Biochemist: The target is a bacterial acyl-coenzyme A thioesterase, THEM4, and the binder is an antibody Fv.

The target sequence is: MCFCCGPRNPVGLKLTFETLPDGRMRTYWTPRPEHQGFKEIVHGGLVATLMDEVMIRLLHALGIRAVTAELSTRFLRPLRTGKRYRFESRLLEDKGRVVTAEAEGFDEESGERVARGSAKCVRVRGPSAS

The starting design is: VH: EVQLQESGPSLVKPSQTLSLTCSVTGDSTSSAFWSWIRKFPGNKLEYMGYIEDNGETLYHPSLKSRISITRDTSKNQHYLQLSSVTTEDTATYYCANIIKGYWGEGTLVTVSA VL: DIVLTQSPATLSVTPGDSVSLSCRASQSVIVILHWYQQKSHESPRLLIKYARILESGIPSRFSGSGSGTDFTLSINSVETEDFGMYFCQQLKDAIHTFGGGTKLEIK

This is the structural model for those sequences.
């Protein structure tokens, strides 16, 4: 029932994620009209949600169990509902307890960068399924 | 079960273009990245590059002027072309999906006058 | 280019021994490093991805550890089918590189 990726969440984004050959994570998102904050402009909080999710999913795919302690998002261009966007993340540093990653969002059609960000994440103990 | 199979000539003359085909059979639903890797005599492995299902490629910079990786999604095939070969290009060539860990059986290509 | 140096070049052991294979990177690859096994006349087989994640279908006697520049593949109680070549590969840089390999052979 995850909001970003859960297939059974009726209000969820239904994101799917793929690992790139260089260890980056990628997802695609086409915002629906209900995701707007202003007329036809995507809510900034949802853009930040995409940034956080693509970075956390990266860490999990790399075998790093962590939670976001700090998220920074810089909005470079407004995102429009109905347009297709690509979000990618990469690992910056793994200092053991603290792990940092960065992400970027792009307009898939034009290639223009629309957002950039980073996260400071803290490793959590034990397997999630314990 | 996914299977990858390389095919093409086993002997190529210097200055010619090496052309290989990778045929993919079985369940390939999850991966968009198809790589070529070669193994030189002496067991040295070199990552040559990949092609994504959307047609985007990434090539090893040392090969960039000579390499082309293409695909035909209707035939479930990916192709390697390496131009202007020399004897230093003699190797076993593999197609692979390194994210999923799928490798072909490999095909030895000898470049010899 | 990120150079991966594997040691030892050859490791001779008796079945039942436990061993560790080293891979050292010329600069940090964080955890973006894979381990492969290649037996004679076979294609490489992925064992460990991202330094520590055991690939599905690989026996639990294999494990990986390390981060940054120093990585280890461990085999607990070597079995006869484990003899062959072992390679590490980094994917942190766009130019993926492989180590020179370690040959695991029967003493």
């Amino acid at each position: 029932m995850c909001f970003c990726c859960g297939p059974r969440n009726p209000v969820g984004l239904k994101l799917t994620f793929e690992t790139l050959p260089d260890g980056r994570m990628r997802t695609y998102w086409t915002p629906r009209p209900e995701h707007q904050g202003f007329k036809e402009i995507v809510h900034g909080g949802l853009v930040a949600t995409l940034m956080d999710e693509v970075m956390i999913r990266l860490l999990h795919a790399l075998g790093i169990r962590a939670v976001t302690a700090e998220l920074s998002t810089r909005f470079l261009r407004p995102l429009r509902t109905g347009k297709r966007y690509r979000f990618e993340s990469r690992l910056l540093e793994d200092k053991g307890r603290v792990v940092t990653a960065e992400a970027e969002g792009f307009d898939e059609e034009s290639g223009e960068r629309v957002a950039r960000g980073s996260a400071k994440c803290v490793r959590v103990r034990g397997p999630s399924a314990s | 079960e996914v299977q990858l199979q390389e095919s093409g000539p086993s002997l190529v003359k210097p200055s010619q273009t090496l052309s290989l085909t990778c045929s993919v059979t079985g369940d390939s639903t999850s991966s968009a990245f198809w790589s070529w890797i070669r193994k030189f005599p002496g067991n040295k492995l070199e990552y040559m590059g990949y092609i994504e299902d959307n047609g985007e490629t990434l090539y090893h910079p040392s090969l960039k002027s000579r390499i082309s990786i293409t695909r035909d999604t209707s035939k479930n095939q990916h192709y390697l072309q390496l131009s202007s070969v020399t004897t230093e290009d003699t190797a076993t060539y593999y197609c692979a999906n390194i994210i999923k860990g799928y490798w072909g059986e490999g095909t030895l290509v000898t470049v010899s006058a | 280019d990120i150079v991966l140096t594997q040691s030892p070049a050859t490791l001779s052991v008796t079945p039942g021994d436990s061993v560790s294979l080293s891979c050292r990177a010329s600069q940090s690859v964080i955890v973006i490093l894979h381990w492969y096994q290649q037996k004679s006349h076979e294609s490489p087989r992925l064992l460990i991805k991202y330094a520590r994640i055991l690939e599905s279908g690989i026996p639990s006697r294999f494990s990986g550890s390390g981060s940054g520049t120093d990585f280890t593949l461990s085999i607990n109680s070597v079995e006869t089918e484990d003899f062959g070549m072992y390679f590490c590969q980094q994917l942190k840089d766009a130019i993926h590189t492989f180590g020179g390999g370690t040959k695991l052979e029967i003493k």

Where does the antibody sit?

Structural biologist: Over target residues E18 to G23, where a strand runs into a loop carrying P21. The site also includes strand residues R26, L91, L92, D94 and R123, and a helix end at A61 to G63. Numbering is sequential along each chain, without an antibody scheme. Structures and changes in binding alike are computed, not measured. Each candidate is built on and compared with the best design so far, the reference.

Biochemist: What does heavy-chain A32G do in CDR-H1?

Structural biologist: It gives a predicted gain and becomes the reference. Neither alanine nor glycine holds a steady contact, but neighbouring heavy-chain F33 now reaches target E18. Glycine's backbone freedom may let that ring settle differently.

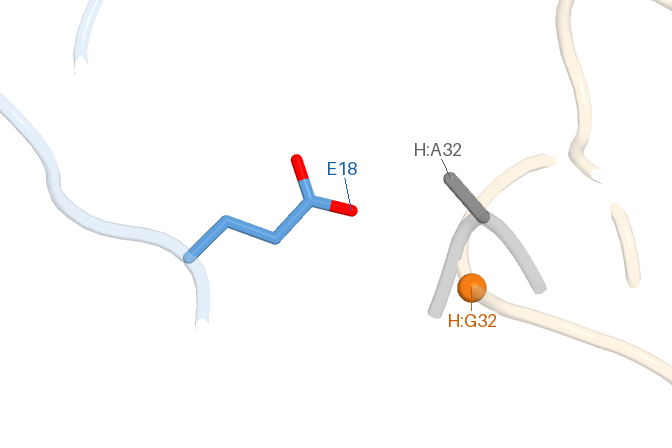
Heavy-chain A32G with target E18, showing the old side chain in gray, the new in orange and the target in blue. Here and below, any dashes link polar atoms that lie close in one sampled model; the discussion ignores those that don't recur across predictions.

Biochemist: And next door, heavy-chain F33L?

Structural biologist: A large predicted loss, so phenylalanine stays. Its ring lies against target E18, L20 and P21, whereas with leucine the antibody cannot be placed reliably. Leucine is hydrophobic too, which suggests that the broad, flat face matters.

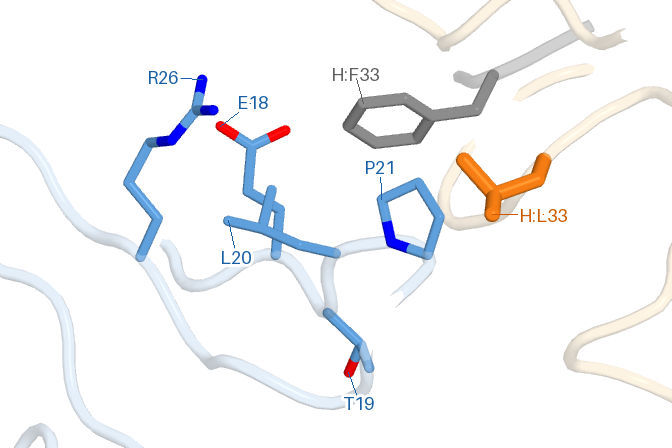
Heavy-chain F33L with target E18, T19, L20, P21 and R26.

Biochemist: How about heavy-chain I99V in CDR-H3?

Structural biologist: That swap is predicted to be helpful and is carried forward. Isoleucine touches target L20 and P21; valine touches T19 and P21, while heavy-chain F33 loses target E18. Valine keeps the branching near the backbone with one carbon fewer, and may fit this stretch more comfortably.

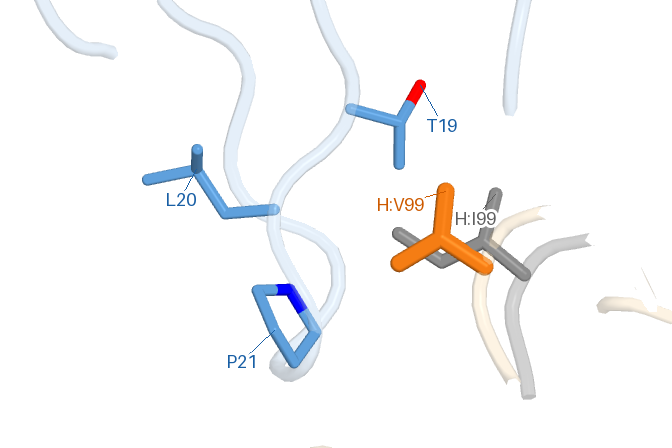
Heavy-chain I99V with target T19, L20 and P21.

Biochemist: What happens with heavy-chain E52D in CDR-H2?

Structural biologist: It is predicted to be very harmful and is dropped. Glutamate forms a salt bridge with target R26, despite lying near the acidic target E18. The shorter aspartate makes no lasting contact, and heavy-chain D53 takes over both relationships. Meanwhile heavy-chain V99 loses target T19, and light-chain H96 loses its hydrogen bond to the backbone of target P21. Bridging from another position may pull the interface out of register.

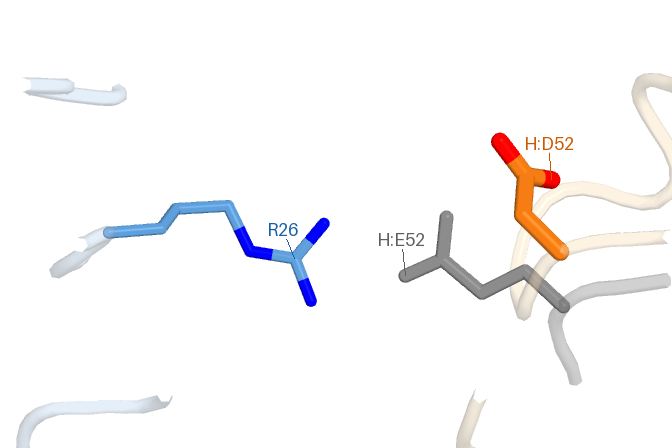
Heavy-chain E52D with target R26.

Biochemist: Suppose heavy-chain F33L and Y50I come together with light-chain L91F?

Structural biologist: The predicted loss is large, and the reference stands. There, heavy-chain F33 and CDR-H2's Y50 both rest on target P21, while light-chain L91 in CDR-L3 only grazes target P21, D22 and G23. The candidate has no dependable binding arrangement. F33L alone already has that effect, so the other swaps cannot be judged.

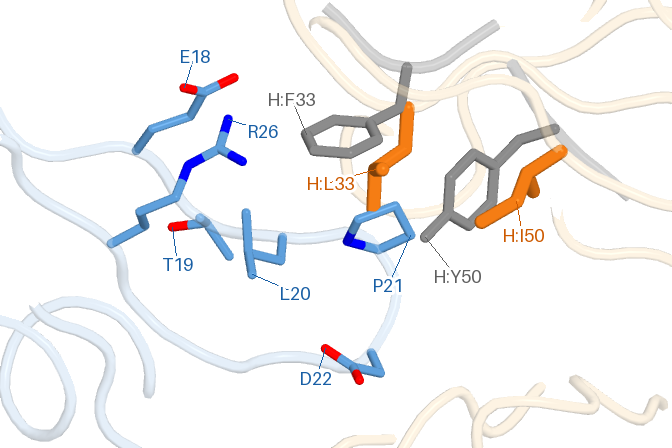
Heavy-chain F33L and Y50I, overlaid on the reference pose, with target E18 to D22 and R26.

Biochemist: What about reversing a charge in CDR-L2, with light-chain R52E?

Structural biologist: That brings a predicted loss, so arginine is kept. It sits near target R123, another positive charge, which makes an acid look attractive. Yet glutamate forms no salt bridge and merely brushes target G63. The contacts do not explain the loss.

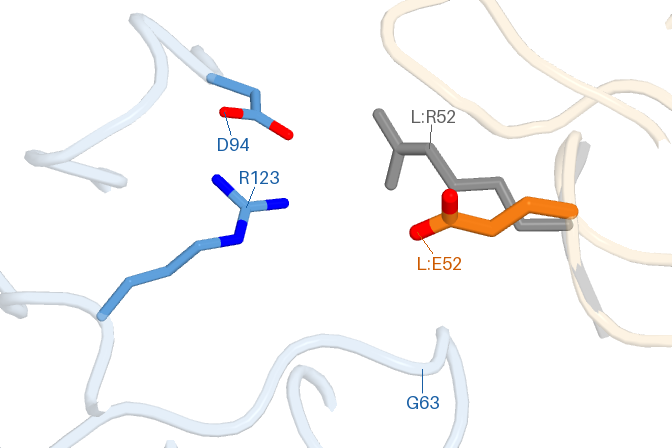
Light-chain R52E with target G63, D94 and R123.

Biochemist: And light-chain I32L in CDR-L1?

Structural biologist: A predicted gain, making this the new reference. Both side chains lean on target L62, so the partner is unchanged. Moving the branch farther from the backbone may improve the hydrophobic fit, though the contacts alone cannot show that.

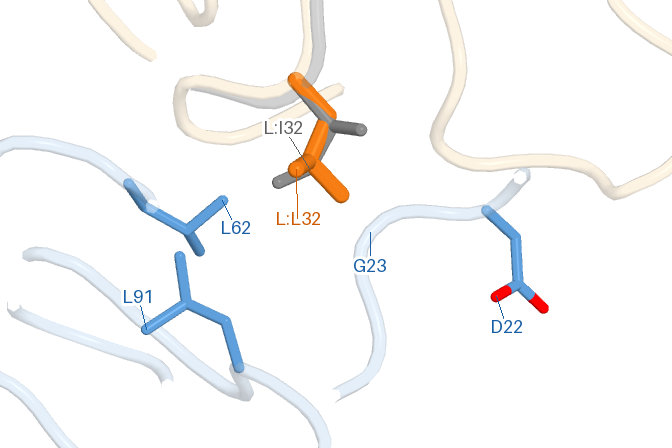
Light-chain I32L with target D22, G23, L62 and L91.

Biochemist: How does the same swap fare nearby, as light-chain I30L?

Structural biologist: It is predicted to be harmless, without displacing the reference. Isoleucine spans target L91, L92, E93 and D94, and leucine keeps all but D94. That contact seems to contribute little.

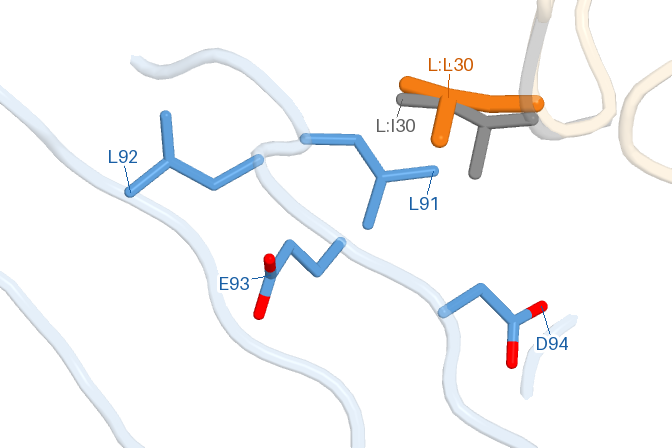
Light-chain I30L with target L91, L92, E93 and D94.

Biochemist: Back in CDR-H2, what does heavy-chain E52V do?

Structural biologist: It causes a large predicted loss and is set aside. Valine has no stable partner, so the salt bridge to target R26 goes, and light-chain I30 also slips off target D94. Removing the charge near target E18 does not compensate. Taken with aspartate, this suggests the position needs both negative charge and reach.

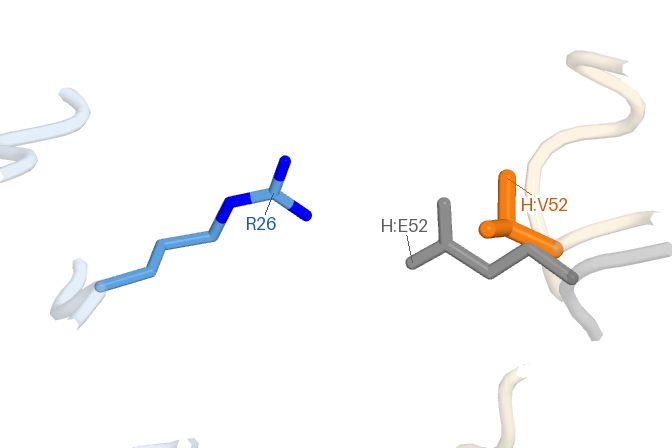
Heavy-chain E52V with target R26.

Biochemist: And heavy-chain Y50E?

Structural biologist: This is predicted to be strongly harmful, so tyrosine remains. Its ring covers target P21, and with glutamate no convincing complex emerges. Aromatic faces pair well with proline rings, and a flexible, charged side chain is probably a poor substitute.

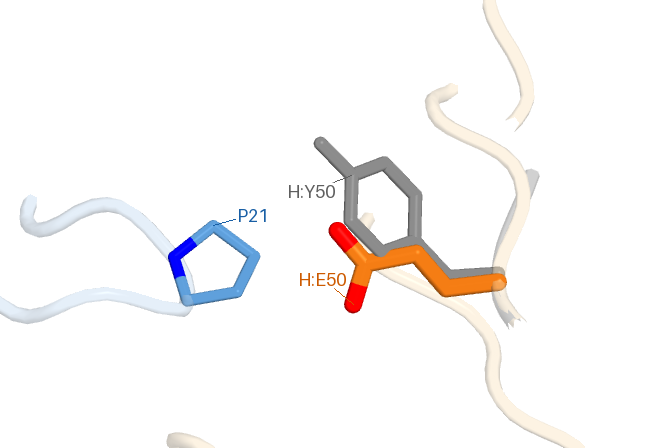
Heavy-chain Y50E, overlaid on the reference pose, with target P21.

Biochemist: What comes of combining light-chain I30L, L32A and R52K?

Structural biologist: A large predicted loss, and none is adopted. Position 30 retreats from the target's L91 to D94 stretch to L91 alone, alanine gives up leucine's contact with target L62, and lysine, unlike arginine near target R123, has no steady neighbour. Losing the hydrophobic contact at 32 is a plausible cause, but no candidate isolates it.

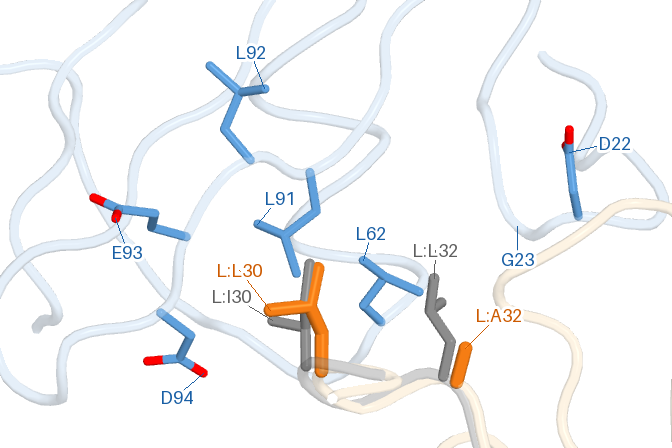
Light-chain I30L and L32A with target D22, G23, L62 and L91 to D94.

Biochemist: What about heavy-chain I98T with light-chain I30L and Y50F?

Structural biologist: Together they are predicted to be helpful, and all enter the reference. Heavy-chain position 98, in CDR-H3, has no persistent target contact before or after. Light-chain position 30 narrows to target L91, and light-chain F50 in CDR-L2 keeps tyrosine's contact with target L62 without the hydroxyl.

Elsewhere, light-chain L32 now meets target G23, and light-chain L91 forms a backbone-to-backbone hydrogen bond with that glycine. Heavy-chain F33 regains target E18, while heavy-chain E52 no longer sits close to that acid. The interface seems to settle more snugly, but no single swap can take the credit.

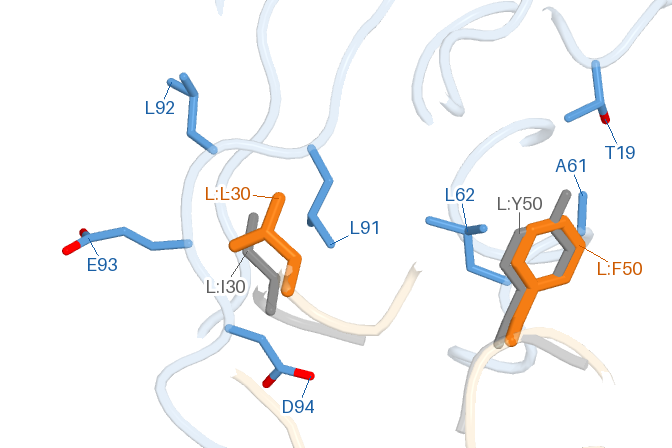
Light-chain I30L and Y50F with target T19, A61, L62 and L91 to D94.

Biochemist: How does heavy-chain V99L compare?

Structural biologist: It shows a predicted loss, so valine stays. Leucine adds target L20 to valine's T19 and P21, but the hydrogen bond between light-chain L91 and target G23 disappears. Since valine also outperforms isoleucine, extra bulk here may keep the target loop from seating well.

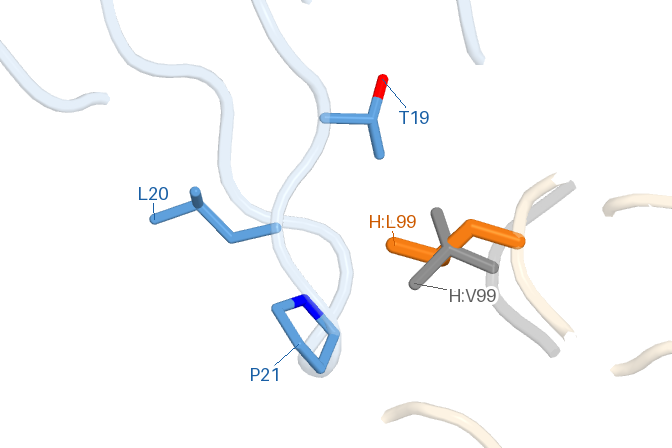
Heavy-chain V99L with target T19, L20 and P21.

Biochemist: And light-chain L30A?

Structural biologist: Predicted binding is essentially unchanged, and the reference keeps leucine. Leucine rests against target L91, which alanine scarcely reaches. This fits a peripheral position where size matters little.

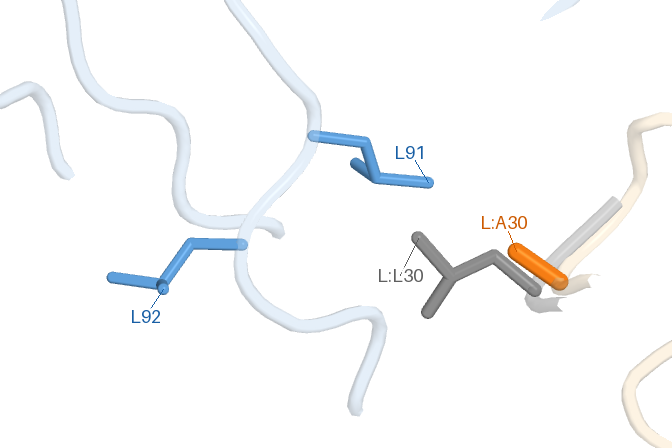
Light-chain L30A with target L91 and L92.

Biochemist: What happens with heavy-chain F33H plus light-chain L30V and L32W?

Structural biologist: The combination is predicted to be very harmful and is discarded. In the reference, heavy-chain F33 covers target E18, L20 and P21, light-chain L30 touches target L91, and light-chain L32 meets target G23 and L62. The candidate's placement is too uncertain to assign contacts. Histidine may be too polar or tryptophan too bulky, but their effects cannot be separated.

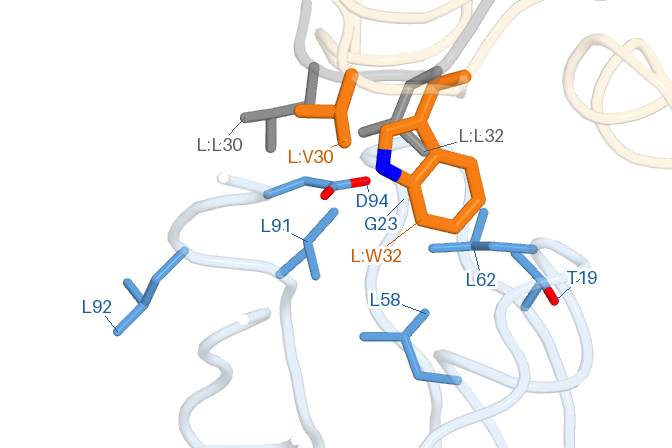
Light-chain L32W and L30V with target T19, G23, L58, L62, L91, L92 and D94.

Biochemist: Which design comes out best overall?

Structural biologist: The one carrying heavy-chain A32G, I98T and I99V with light-chain I30L, I32L and Y50F. It shows a large predicted gain over the start, and its interface is modelled with confidence.

Its sequence is: VH: EVQLQESGPSLVKPSQTLSLTCSVTGDSTSSGFWSWIRKFPGNKLEYMGYIEDNGETLYHPSLKSRISITRDTSKNQHYLQLSSVTTEDTATYYCANTVKGYWGEGTLVTVSA VL: DIVLTQSPATLSVTPGDSVSLSCRASQSVLVLLHWYQQKSHESPRLLIKFARILESGIPSRFSGSGSGTDFTLSINSVETEDFGMYFCQQLKDAIHTFGGGTKLEIK

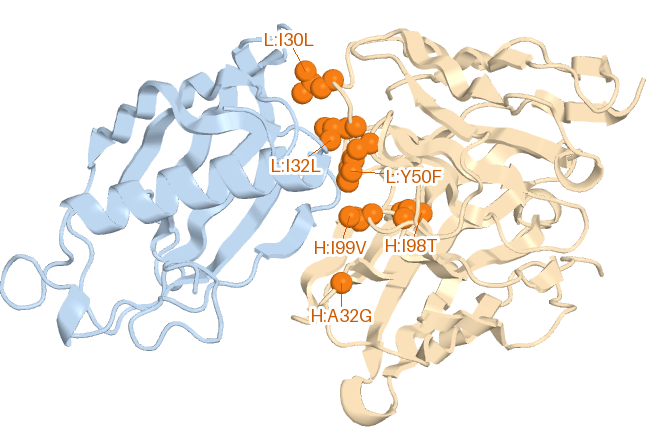
The final complex, with the target pale blue, the binder pale orange and side chains that differ from the start as orange spheres.

Biochemist: So what does this target want from a binder?

Structural biologist: The predictions favor a close enclosure of target P21: aromatic rings at heavy-chain 33 and 50, a compact valine at heavy-chain 99, and light-chain A94 and H96 alongside. Around it, heavy-chain E52 bridges to target R26, heavy-chain S31 hydrogen-bonds to target E18, and light-chain H96 and L91 hydrogen-bond to the target backbone at P21 and G23 respectively. Target L62 takes a hydrophobic patch of light-chain V31, L32, F50 and I53. Glycine is favored at heavy-chain 32, while light-chain 30 tolerates isoleucine, leucine or alanine.

The predictions argue against replacing those heavy-chain rings, shortening or neutralizing heavy-chain E52, enlarging heavy-chain V99, or making light-chain R52 acidic merely because a target arginine is near. Much smaller or larger residues at light-chain 32 also look risky, although that evidence comes only from combined swaps.